# Designing a minibinder against a RelE/ParE family toxin

A glutamate on a target helix has both charged and hydrophobic binder side chains gathered around it. It belongs to a type II toxin-antitoxin system RelE/ParE family toxin from an Omnitrophica bacterium, paired here with an 85-residue minibinder. All structures and binding outcomes below are computed rather than measured.

Target sequence: MRNIVILPSFERSLKKLTPQEKKQTAESLETFNGMLAFGHFPTGLGFKKINHDKYELRVTIRLRVVMKIEGDACYLVLVGNHDEVRRYLRNYR

Starting binder: NRARRRRRIFRMLLRILFILSKMLYRAIRRVIERIEREGPDERDIRLLEILIRLERMVADIIYRLFYEFLDEEDEEEEEEEEEEQ

Co-folded model of the target and the binder:
């Protein structure tokens, strides 16, 4: 069963968000965490695979969490808008 | 270094809280399944109420860490990180 792990990069990107965005991110992660408890990821509803080991969880229409899923862990890499996510993926393919 | 240790402790605490929340979700589901299978029992209903309250408390702590606690620590940590570059 996979567990959420917070990386320093995620913490840094989270600090830059507004209080409302931080709350929305926490709510989305709690919902995602509840799905991990039951062993299923809903495909297509705000959670999608980006490449071989990276996934995106949509928090709002403009805000996303990038995670690396490896073994028993879902490593939270960053939270940001579409451009910030795209910039990250370009640098860390 | 003290700011780095605080951030590491913060991240470890969040990891533990997400695990605990996940375990509470599983316990809630198991009690609900027992009620559905065997019918409602006053002890199971009371247990379910306690588990839901505990999960909400854990979720509230996670929310607080995401925006209240981080805001208090950010200025110190940013200052120290800049100096360590």

The glutamate is target Glu11, and both binder helices reach it. Each candidate is made from, and compared with, the parent sequence, meaning the best design so far.

Candidate 1. For p.Tyr63Glu with p.Asp71Glu, predicted binding improves. In binder helix 2, Tyr63 lies against target Ala26 and Glu27, whereas Glu63 forms a salt bridge with target Lys23, despite the nearby acids Glu27 and Glu30. Binder position 71 gives up its salt bridge to target Lys22. Target Glu30 loses a hydrogen bond from binder Ser21, but also its close approach to the like-charged binder Glu55. The new bridge may help, though neither swap is tested alone. Both carry forward.

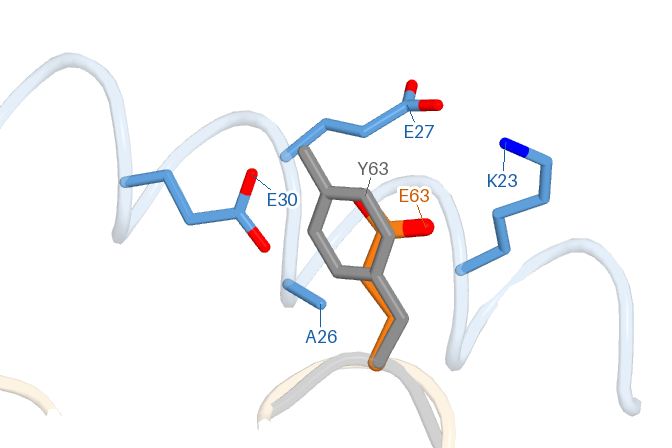
The p.Tyr63Glu swap, with the old side chain gray, the new one orange, and target Lys23, Ala26, Glu27 and Glu30 blue. Here and below, any dashes link polar atoms that lie close in one sampled model; some don't hold up in repeat predictions, and the text doesn't count them.

Candidate 2. When you put p.Phe66Gln into the binder, predicted affinity falls sharply. Binder Phe66, in helix 2, rests on target Leu14, Thr25, Ala26 and Leu29, a largely nonpolar patch that probably suits a ring better than a polar amide. The variant cannot be placed reliably on the target, and Phe66 stays.

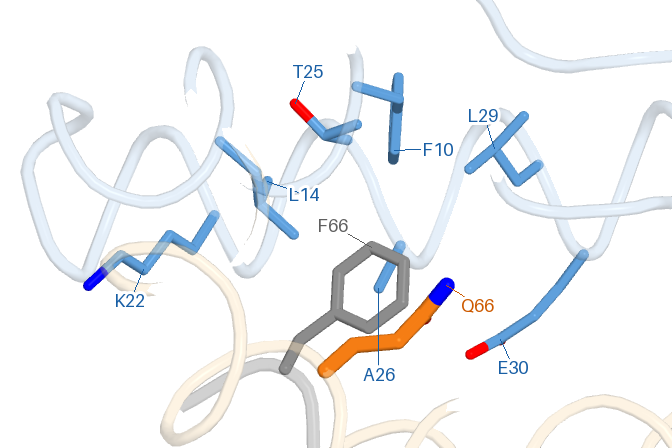
The p.Phe66Gln variant laid onto the parent's pose, with target residues including Leu14, Thr25, Ala26 and Leu29.

Candidate 3. When p.Arg7Phe and p.Phe18His are modeled together, the complex is greatly destabilized, and no dependable pose emerges. In the parent's helix 1, Arg7 touches target Glu11, while Phe18 contacts target Ile4, Leu29, Glu30 and Asn33. A smaller, more polar histidine may cover Ile4 and Leu29 poorly, but the swaps' effects cannot be separated. Both are dropped.

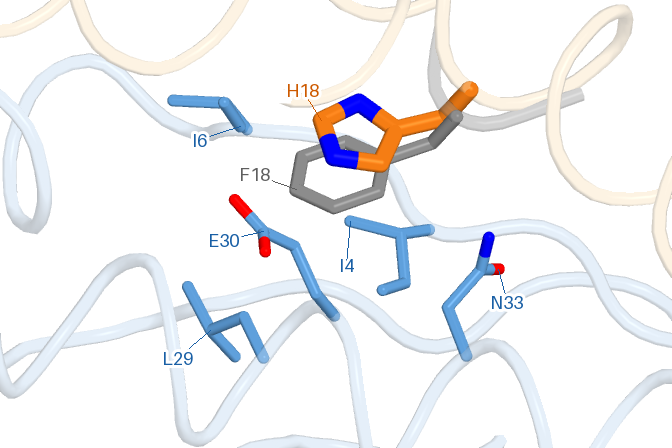
The p.Phe18His swap laid onto the parent's pose, with target Ile4, Ile6, Leu29, Glu30 and Asn33.

Candidate 4. For p.Glu68Asn, the binding prediction is essentially unchanged. Neither side chain at this helix 2 position keeps contact with the target. Elsewhere, binder Asp74 and Glu77 gain salt bridges to target Lys15 without evident benefit. The parent sequence stands.

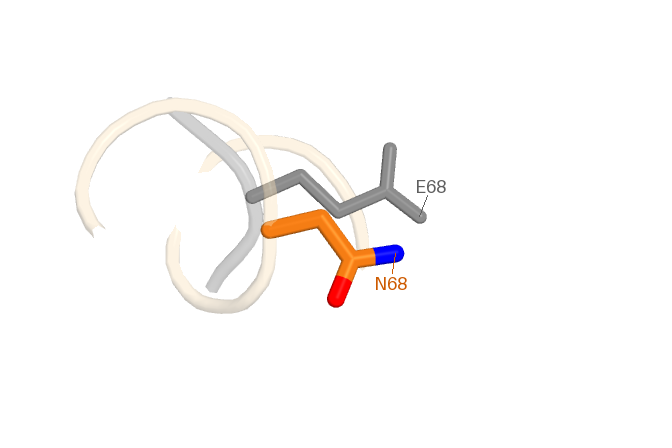
The p.Glu68Asn swap, with no target residue close enough to draw.

Candidate 5. When you put p.Arg7Lys into helix 1, expected affinity holds. Lysine leans against target Glu11 as arginine does, suggesting that either long, positive side chain serves beside this acid. Arg7 is retained.

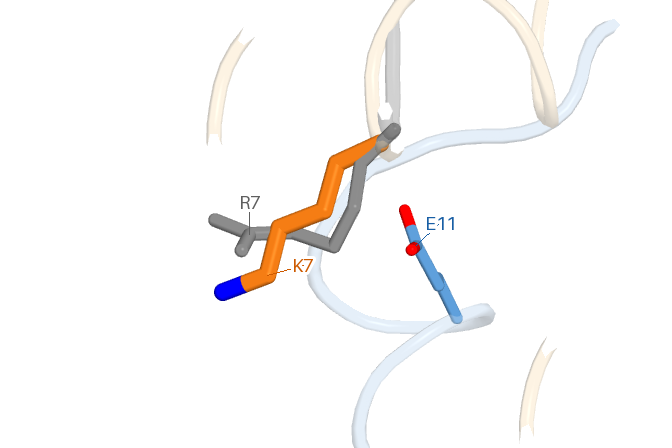
The p.Arg7Lys swap beside target Glu11.

Candidate 6. When p.Arg11Tyr is modeled, the complex is destabilized. Binder Arg11, in helix 1, lies across target Ile6 and Pro8 and forms a salt bridge with target Glu11. Tyrosine keeps the packing and hydrogen bonds to the glutamate, but a neutral hydroxyl appears to be an incomplete substitute for a positive charge. The swap is discarded.

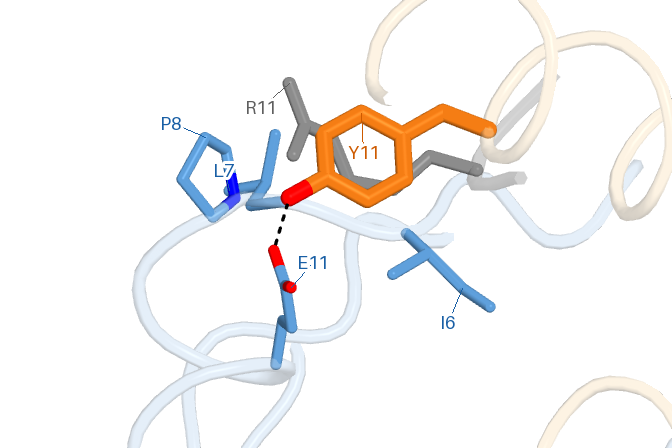
The p.Arg11Tyr swap with target Ile6, Leu7, Pro8 and Glu11.

Candidate 7. For p.Arg11Glu, predicted binding is much weakened. The new glutamate still touches target Ile6, but loses Pro8 and sets a negative charge beside target Glu11. Binder Glu55 also moves close to target Glu30. The order of positive, then neutral, then negative suggests that charge matters at binder position 11, which remains arginine.

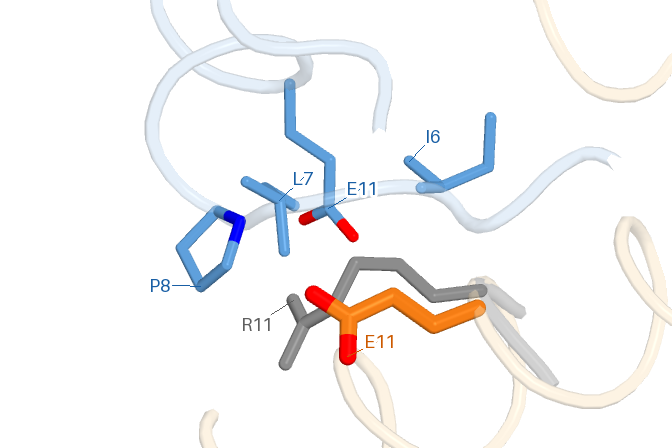
The p.Arg11Glu swap with target Ile6, Leu7, Pro8 and Glu11.

Candidate 8. When you put p.Tyr67Ile into helix 2, predicted affinity rises. Tyrosine rests on target Pro19, whereas isoleucine only grazes target Pro19, Lys22 and Lys23. These contacts do not explain the gain, although a smaller side chain may be easier to accommodate. Ile67 joins the parent sequence.

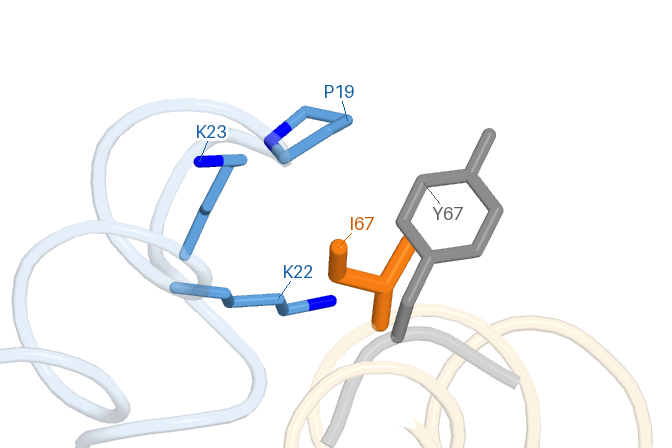
The p.Tyr67Ile swap with target Pro19, Lys22 and Lys23.

Candidate 9. When p.Leu70Val is modeled, the stability of the complex is about the same. Leucine reaches from helix 2 to target Glu11, Leu14 and Lys15, and the shorter valine maintains none of these contacts. Binder Glu63 meanwhile settles against target Glu30. The leucine's packing seems dispensable, but the swap is not adopted.

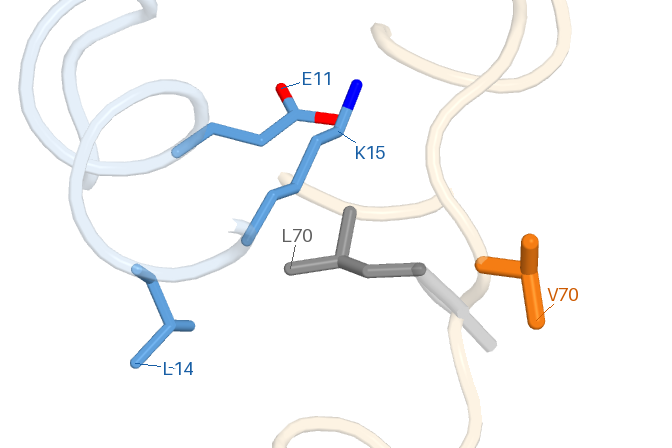
The p.Leu70Val swap with target Glu11, Leu14 and Lys15.

Candidate 10. For p.Arg26Asp with p.Phe66Lys, computed binding is far weaker, and the pose is uncertain. In the parent's helix 1, Arg26 touches target Met1 and Ala37 and hydrogen bonds to the Ala37 backbone. Aspartate is shorter and oppositely charged, while Lys66 would bring a charge to the patch around target Leu14 and Leu29. Candidate 2 suggests that losing Phe66 could suffice, though Asp26 may contribute. Neither is kept.

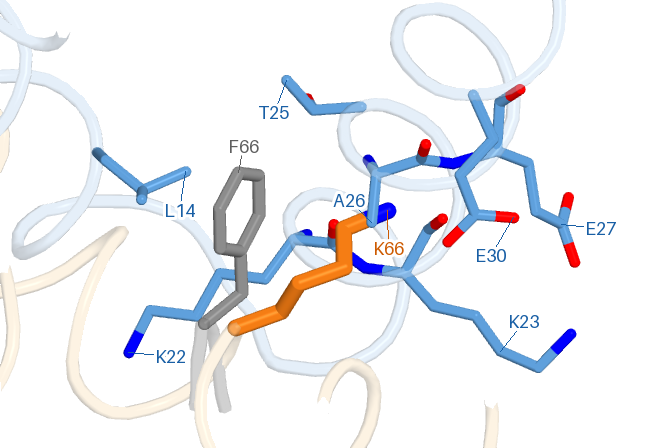
The p.Phe66Lys swap laid onto the parent's pose, with target residues including Leu14, Lys22, Thr25 and Ala26.

Candidate 11. When you put p.Gln85Met into the binder, predicted affinity holds. This last residue lies in a loop, where neither the polar nor the hydrophobic side chain steadily engages the target. The parent sequence is retained.

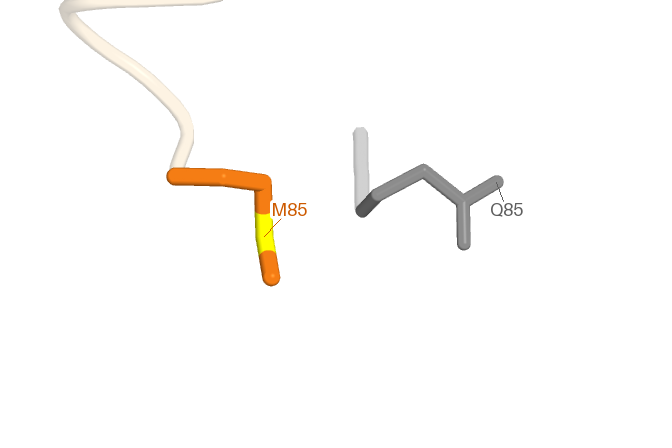
The p.Gln85Met swap, with the old binder laid onto the new pose and no target residue near enough to draw.

Candidate 12. When p.Ile67Phe is modeled, the complex is strongly destabilized. Isoleucine's light touch gives way to a ring against target Pro19, and binder Glu77 gains a salt bridge to target Lys15. The contacts alone do not explain so large a loss. Since tyrosine also trails isoleucine, aromatic bulk probably fits poorly here, and Ile67 stays.

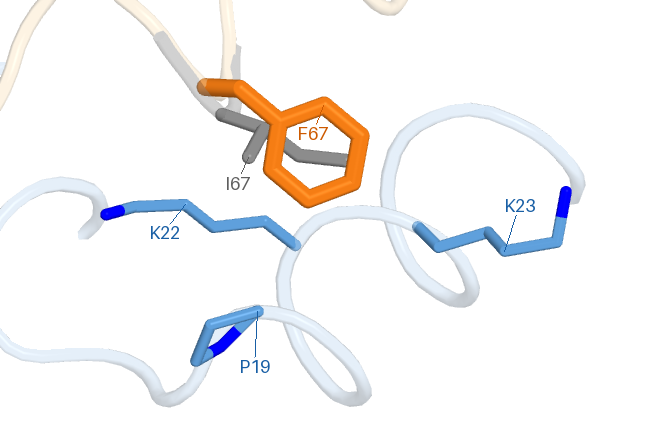
The p.Ile67Phe swap with target Pro19, Lys22 and Lys23.

Candidate 13. For p.Gln85Asn, predicted binding is about level with the parent sequence. The terminal amide makes no lasting target contact at either length. The bridge from binder Glu77 to target Lys15 appears again without evident benefit, and the swap is set aside.

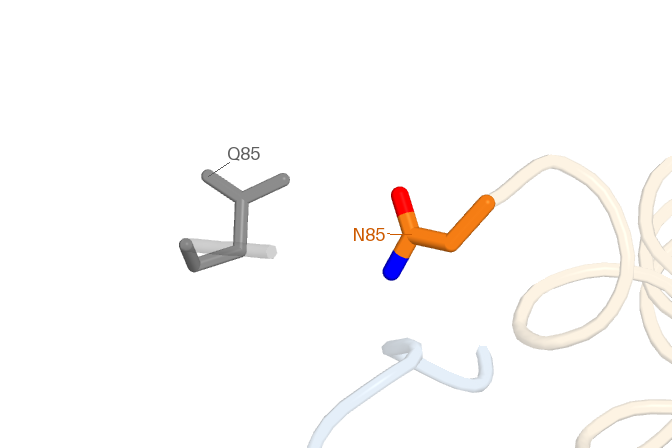
The p.Gln85Asn swap, with the old binder laid onto the new pose and no target residue near enough to draw.

Candidate 14. When you put p.Arg26Lys into helix 1, computed affinity holds. Lysine preserves the contacts with target Met1 and Ala37 but loses the hydrogen bond to the Ala37 backbone, while binder Ile67 comes to rest on target Lys23. That hydrogen bond seems inessential, though Arg26 remains in the parent sequence.

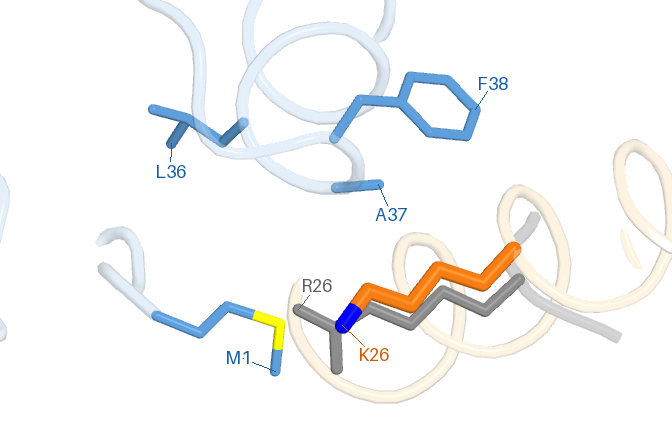
The p.Arg26Lys swap with target Met1, Leu36, Ala37 and Phe38.

Candidate 15. When p.Asp74Asn is modeled, the complex is essentially unaffected. This helix 2 aspartate only brushes target Lys15, and asparagine makes no persistent contact, so there is probably little to lose. Asp74 stays.

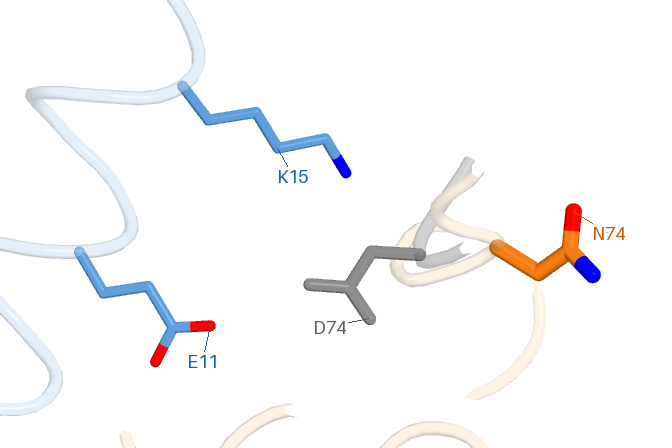
The p.Asp74Asn swap with target Glu11 and Lys15.

Candidate 16. For p.Lys22Tyr, predicted binding improves. Binder Lys22, in helix 1, contacts target Met1, Asn33, Leu36 and Ala37 and hydrogen bonds to target Asn3 and the Arg2 backbone. Tyrosine gives up those bonds, keeps the packing and extends it to Arg2. Nearby, binder Tyr25 reaches target Ala37, and binder Arg29 gains hydrogen bonds to the backbone of target Ala37 and Phe38. Binder Phe18 and Arg26 lose their packing against target Asn33 and Met1, respectively. A broad ring may suit this partly hydrophobic surface, and the neighboring shifts may also help. Tyr22 carries forward.

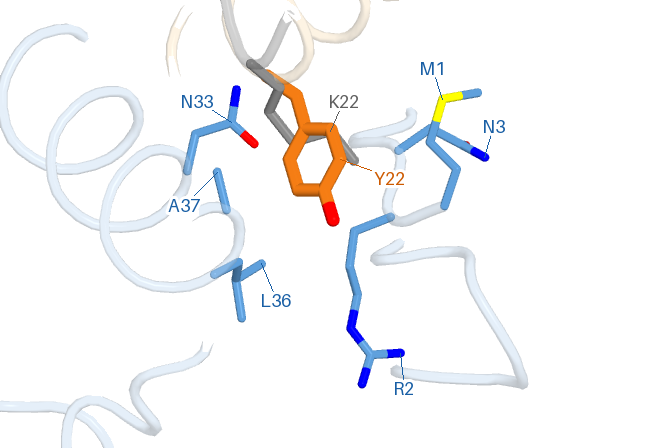
The p.Lys22Tyr swap with target Met1, Arg2, Asn3, Asn33, Leu36 and Ala37.

Candidate 17. When you put p.Glu80Asp into helix 2, expected affinity holds. Neither acid has a steady partner on the target, and the bridge from binder Glu77 to target Lys15 disappears at no apparent cost. The swap is not kept.

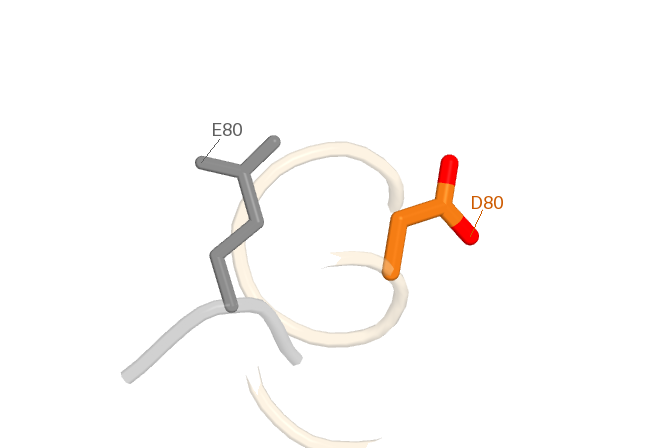
The p.Glu80Asp swap, with the old binder laid onto the new pose and no target residue near enough to draw.

The best design overall is candidate 16, which carries p.Lys22Tyr, p.Tyr63Glu, p.Tyr67Ile and p.Asp71Glu. It is predicted to bind far better than the starting binder, and its interface is modeled with confidence.

Final binder: NRARRRRRIFRMLLRILFILSYMLYRAIRRVIERIEREGPDERDIRLLEILIRLERMVADIIERLFIEFLEEEDEEEEEEEEEEQ

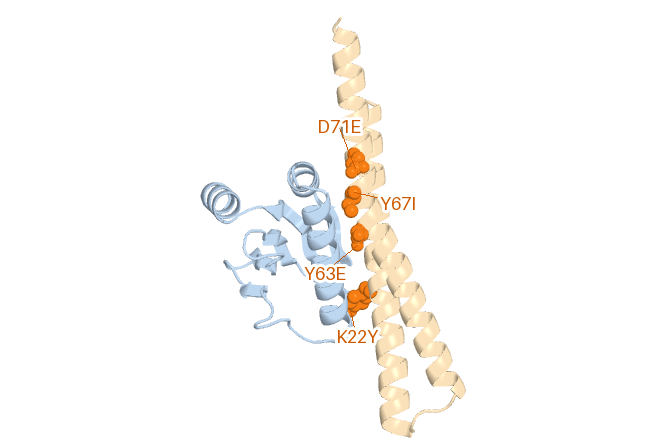
The whole final complex, with the target pale blue, the binder pale orange, and side chains that differ from the start as orange spheres.

Against this target, the predictions favor aromatic packing supported by complementary charge. Binder Phe66 covers the patch around target Leu14 and Leu29, binder Tyr22 lies against target Met1, Leu36 and Ala37, and binder Arg11 pairs with target Glu11. Binder Phe18 against target Ile4 and Leu29, and binder Glu63 near target Lys23, also appear useful, although the evidence for each comes from paired swaps. Isoleucine is preferred at binder position 67. Binder positions 7 and 26 accept lysine, position 70 accepts valine, and the swaps at 68, 74, 80 and 85 matter little, as apparently do salt bridges to target Lys15. The predictions argue against a polar or charged residue at binder position 66, an aromatic ring at 67, and removing or, above all, reversing the positive charge at 11.